# Mutating a minibinder against Rru_A2144

The target was the UPF0386 protein Rru_A2144 from Rhodospirillum rubrum.

Target sequence: MTISRTEQRVLHVLALGGRILHERGEGPKITTITCVTRDGLILADCDLAVFSRLRRRRLIESRAGGPYRLSPLGRAMVRPQSDNQGHITC

Starting binder sequence: MLIVERKDDTTVDVSMDTPDESTVREAERIAMEVLGESDPDNALFFLFRAPKGWILTVMLKPPQ

All structures and binding effects described here were predicted by computer, not measured in a laboratory.

## The strands facing the target's hydrophobic patch

The first step was F48→R in the binder's third strand, where phenylalanine had rested against target V13, T37, L41, I42 and L43. Predicted affinity fell sharply, and the variant could not be placed reliably on the target. This largely nonpolar patch probably could not accommodate a charge. The starting sequence remained the working design.

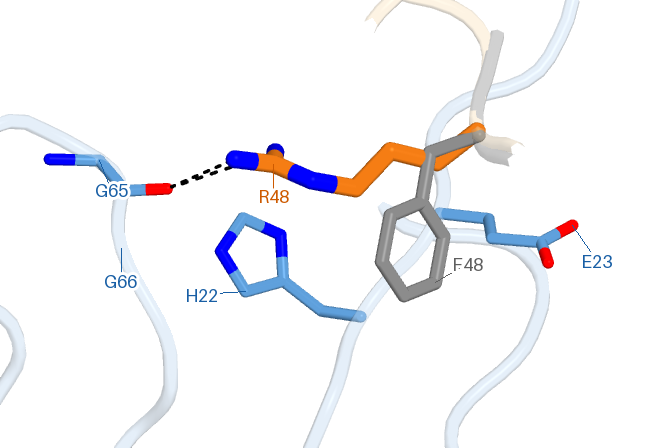
F48→R with the old binder overlaid on the new pose, showing the old side chain in gray, the new one in orange and target H22, E23, G65 and G66 in blue. Only one of the repeated predictions is pictured each time, with dashes for its possible hydrogen bonds; the text follows the consensus of the predictions, so the two can differ.

T57→R changed a fourth-strand residue that had no consistent target contact. The variant probably bound slightly better, according to the prediction, and became the working design. The longer arginine only grazed target L41, so its contacts offered little explanation for the gain.

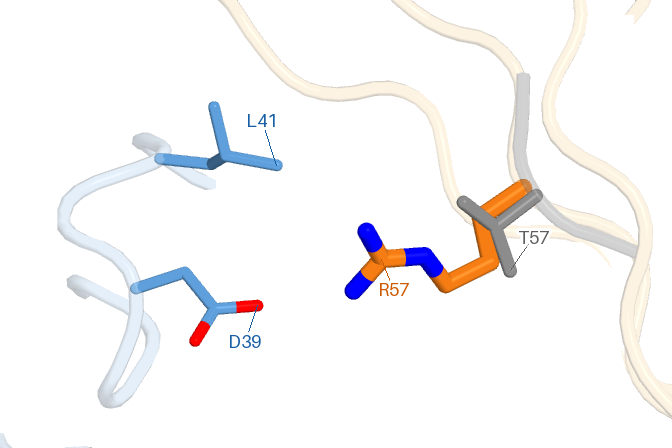
T57→R with target D39 and L41.

The next step paired F45→D in the third strand with I55→F in the fourth. F45 had brushed target R9, and I55 had leaned on target L41. With both mutations, modelled binding appeared diminished, and neither was kept. D45 formed salt bridges with target R5 and R9 and a backbone hydrogen bond to R9, while F55 stayed against L41. Other contacts appeared too, although binder F48 lost target I42. Attractive new charge pairs thus did not guarantee a gain, and neither mutation could be blamed alone.

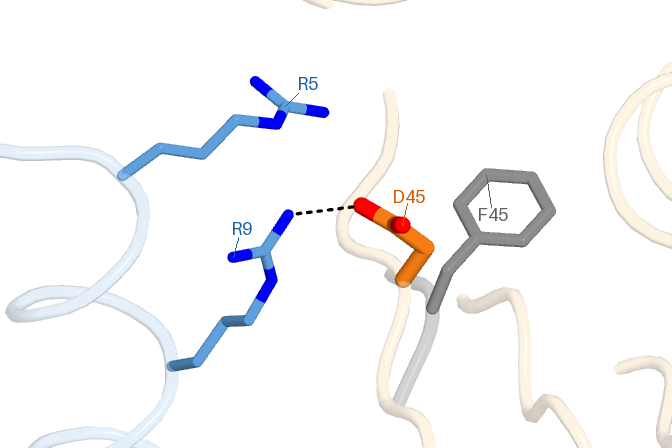
F45→D with target R5 and R9.

F48→L returned to the phenylalanine lying on target V13, T37, L41, I42 and L43. Predicted affinity went up, and the mutation joined the working design. Leucine retained target T37, L41 and L43. Nearby, binder I55 eased away from L41, and binder R57 gained a salt bridge with target D39. A smaller side chain that was still hydrophobic may have suited the patch while letting that charge pair form.

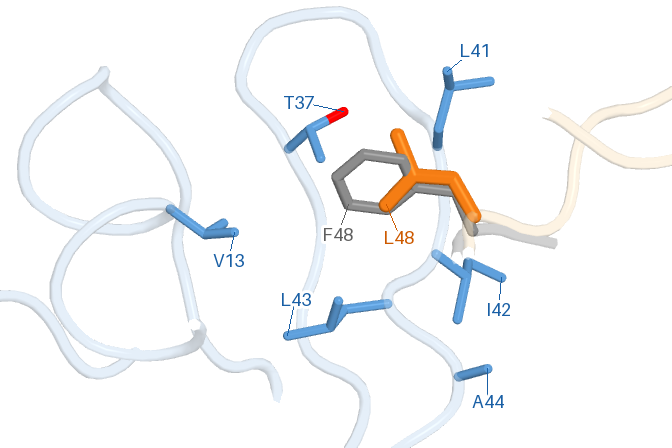
F48→L with target V13, T37, L41, I42, L43 and A44.

R49→D and I55→Y came together. Binder R49 had shared a backbone hydrogen bond with target I42, while I55 now only skimmed target L41. The variant was predicted to bind far worse and was dropped. No dependable bound arrangement emerged. The charge reversal, the bulky tyrosine or both could have disturbed the pairing of binder and target strands.

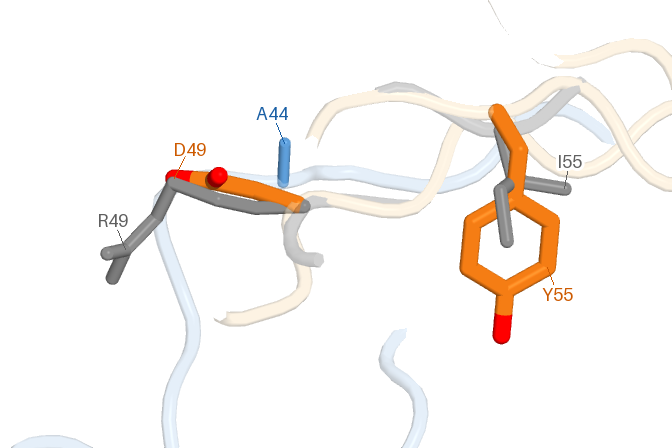
R49→D and I55→Y near target A44, with the old binder overlaid on the new pose.

## The third strand and the loop before it

D41→Q replaced a binder loop residue that had formed a salt bridge with target R5. Computed binding appeared unaffected, and D41 stayed. Glutamine made only glancing contact with R5, while binder L44 picked up target Q8. The salt bridge seemed to contribute little, as is common for charge pairs exposed to water.

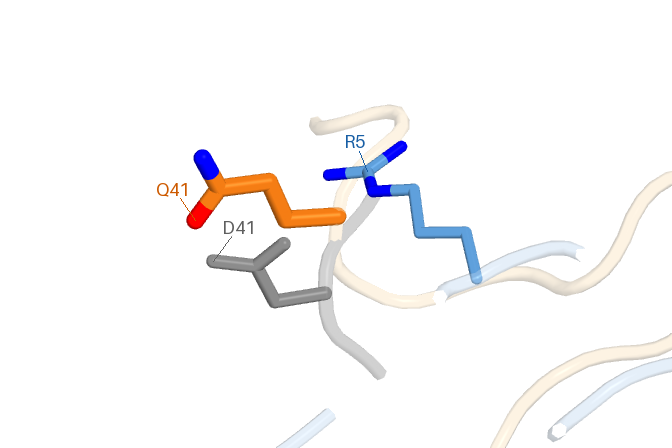
D41→Q with target R5.

L47→Q altered a third-strand residue that lay against target A44 and was hydrogen-bonded to it, backbone to backbone. Predicted affinity stayed about the same, and the mutation was not kept. Glutamine preserved both interactions, suggesting that this position did not strictly need a hydrophobic side chain.

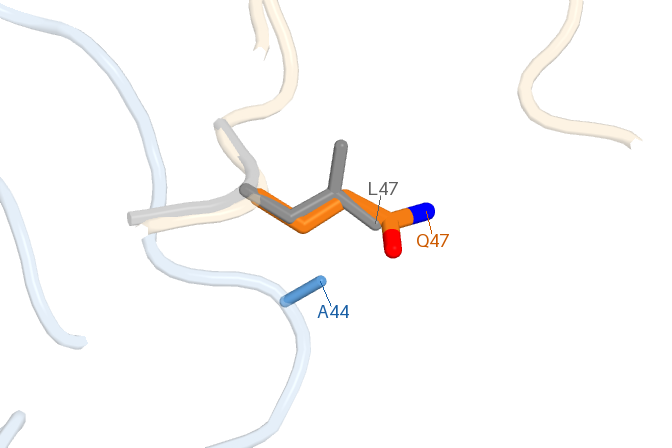
L47→Q with target A44.

The following step combined L47→E, at the same contact with target A44, and K52→D, at a loop position with no lasting target contact. The variant probably bound worse, by the prediction, and was set aside. E47 kept the backbone bond but no longer nestled against A44, and D52 found no partner. Either the lost packing or the shift toward negative charge might have been responsible.

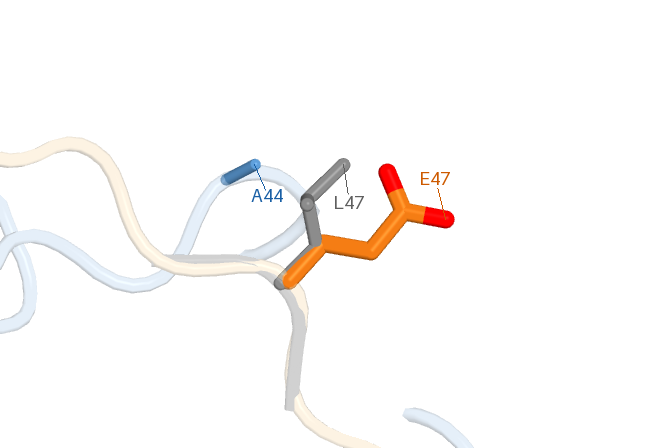
L47→E with target A44.

R49→L changed the arginine whose backbone paired with target I42. In its presence, modelled binding appeared diminished, so R49 remained. Leucine kept the hydrogen bond and added nonpolar contact with I42, but other interactions lapsed, including the packing of binder L47 against target A44. The position may have preferred a long, positively charged side chain, although no salt bridge accounted for this.

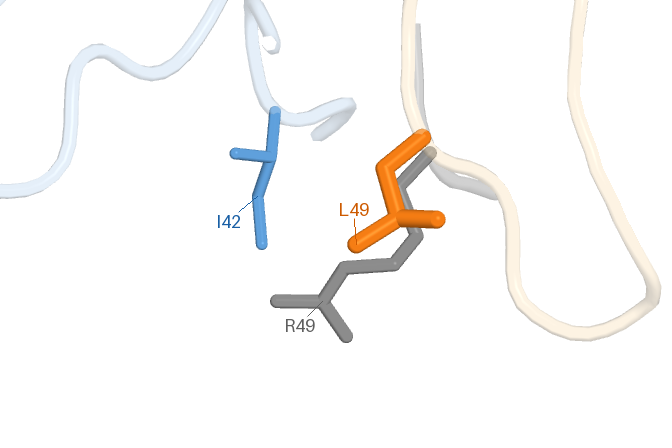
R49→L with target I42.

R49→K put lysine at that same pairing with target I42. Predicted affinity was essentially unchanged, and the working design kept arginine. The backbone bond survived, while the bridge from binder D41 to target R5 disappeared at no evident cost. Set beside leucine, lysine supported the idea that positive charge was useful here.

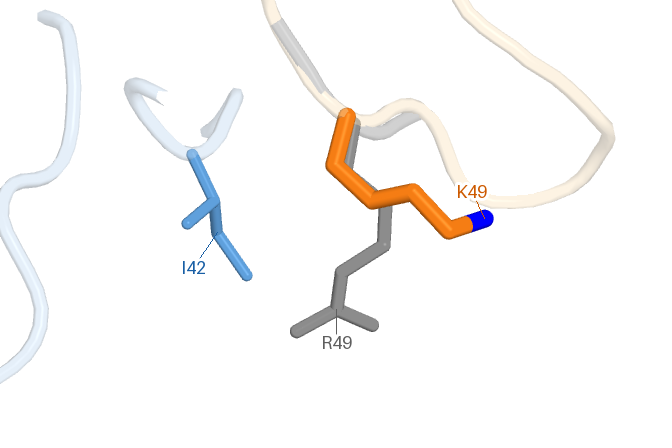
R49→K with target I42.

## Target H12 and the edges of the interface

L44→H and Q64→N were made together. Binder L44, in the third strand, had sat against target H12, and the terminal Q64 had lightly met target P80, Q81, S82 and Q85. The variant was expected to bind about equally and was not carried forward. H44 still met H12, whereas N64 had no regular partner and binder P62 lost target P80. The tail's contacts seemed dispensable.

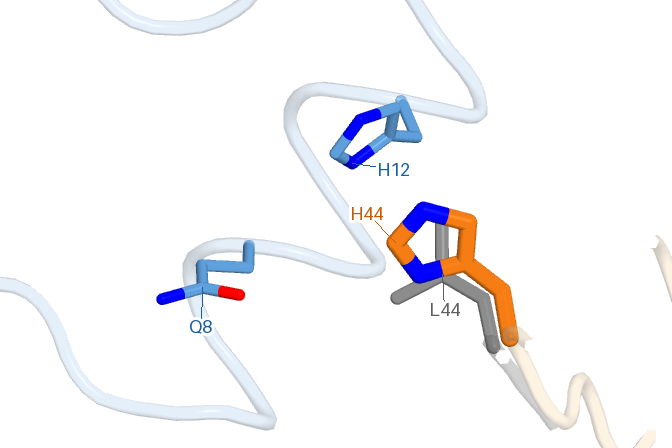
L44→H with target Q8 and H12.

P63→A changed a tail proline that just reached target P80. Computed binding appeared unaffected, and proline stayed. Alanine made no persistent contact, and binder P62 and D41 lost their links to target P80 and R5, respectively. Again, these peripheral interactions seemed to matter little.

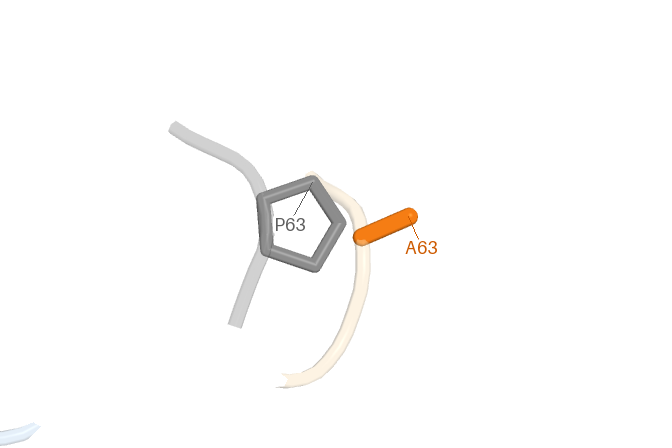
P63→A, with no target residue near enough to draw.

The next step joined D8→S, at a first-strand position without stable target contact, to L44→M, beside target H12. Predicted affinity rose, and both mutations entered the working design. M44 lay against H12 as leucine had, S8 remained unengaged, and binder D41 lost its bridge to target R5. Flexible methionine may have fitted the histidine ring better, or removing a negative charge may have helped, but the contacts did not settle which.

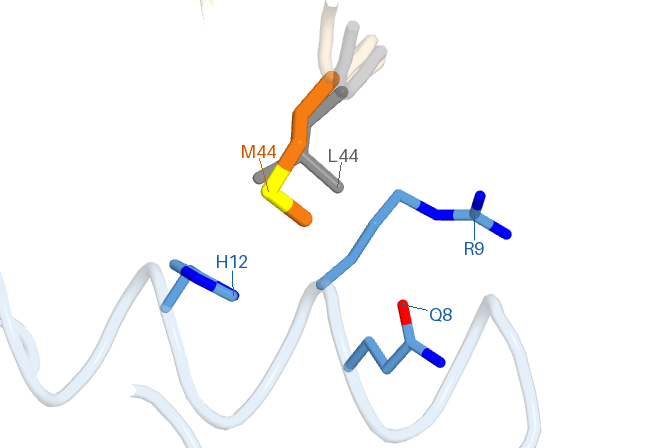
L44→M with target Q8, R9 and H12.

D20→E in a binder loop and M32→L in its helix changed residues that did not regularly meet the target. The variant probably bound about equally, as modelled, and was not kept. Neither new residue engaged the target. Contacts appeared elsewhere, including binder M59 with target I88, but brought no evident benefit.

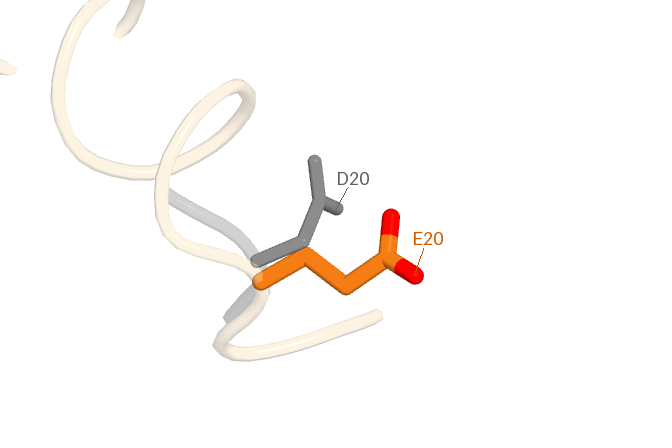
D20→E, with no target residue close enough to show.

## The fourth strand and the supporting fold

R57→Y replaced the binder arginine that formed a salt bridge with target D39. With tyrosine present, predicted binding appeared greatly diminished, and R57 was retained. The binder shifted on the target, with Y57 hydrogen-bonding to the backbone of target G86 and H87 and pressing against H87 and I88. Binder M59 also left target L16. Since threonine had earlier been only slightly behind arginine, the loss probably reflected the displaced binder as well as the missing salt bridge.

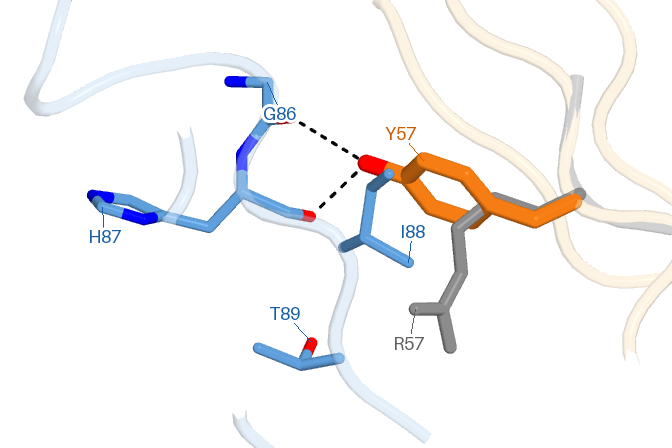
R57→Y with target G86, H87, I88 and T89, the old binder overlaid on the new pose.

I55→V shortened a binder side chain in faint contact with target L41. Predicted affinity held roughly level, so I55 stayed. Valine settled more firmly against L41, but the two branched, nonpolar residues seemed interchangeable.

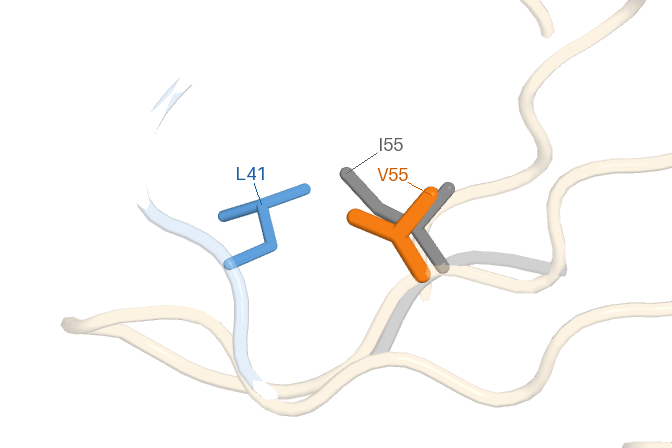
I55→V with target L41.

R49→K and I55→V were then combined, at the backbone pairing with target I42 and the light contact with target L41. The variant was predicted to bind about as well as the working design and did not replace it. K49 kept the backbone bond and V55 rested on L41. Contacts were gained with target T89 and C90, while some with target L43 and A44 were lost. These conservative mutations seemed as neutral together as apart.

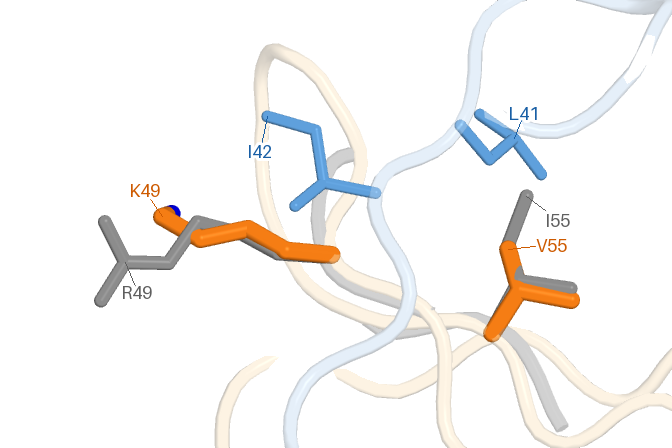
R49→K and I55→V with target L41 and I42.

E21→D shortened a residue in the binder's helix that had no sustained target contact. Modelled binding appeared unaffected, and E21 remained. Aspartate also stayed clear of the target, though binder R49 gained packing against target I42. Keeping the same charge away from the interface probably changed little.

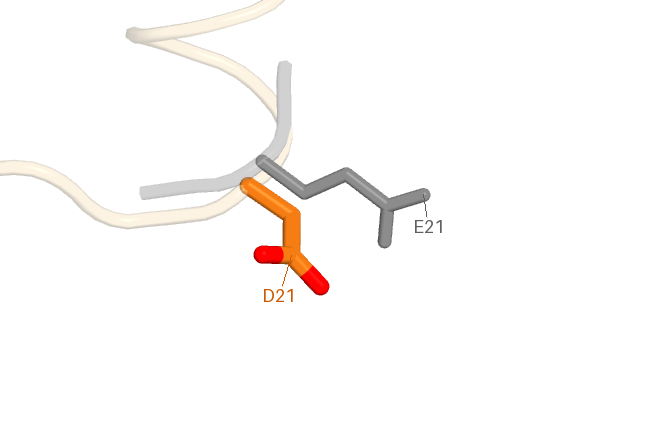
E21→D, with no target residue within drawing range.

## The interface as a whole

The best design carried D8→S, L44→M, F48→L and T57→R. It was predicted to bind far better than the starting design, and its interface was modelled with confidence.

Final binder sequence: MLIVERKSDTTVDVSMDTPDESTVREAERIAMEVLGESDPDNAMFFLLRAPKGWILRVMLKPPQ

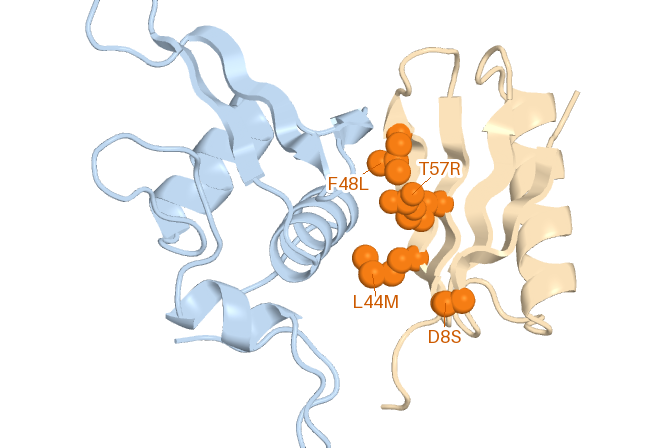
The whole final complex, with the target pale blue, the binder pale orange and side chains that differ from the start as orange spheres.

The predictions favored a binder whose third strand paired, through the backbone at positions 47 and 49, with target A44 and I42. Hydrophobic side chains flanked that pairing: F46, never varied, covered target R9, H12, V13 and L43, while leucine outperformed phenylalanine at binder position 48, against target T37, L41 and L43. Position 47 accepted leucine or glutamine, and position 49 did best with arginine or lysine. Methionine at 44, against target H12, was favored in combination with serine at 8. In the fourth strand, the preferred design placed R57 opposite target D39, the unvaried M59 against target L16, and a compact nonpolar residue at 55.

The predictions argued against arginine at binder position 48, leucine at 49 and tyrosine at 57. Acidic residues at 45, 47, 49 or 52 and aromatic rings at 55 also occurred in poorer designs, though only within paired mutations. Contacts from the binder's tail and the salt bridge to target R5 could be given up with little predicted cost.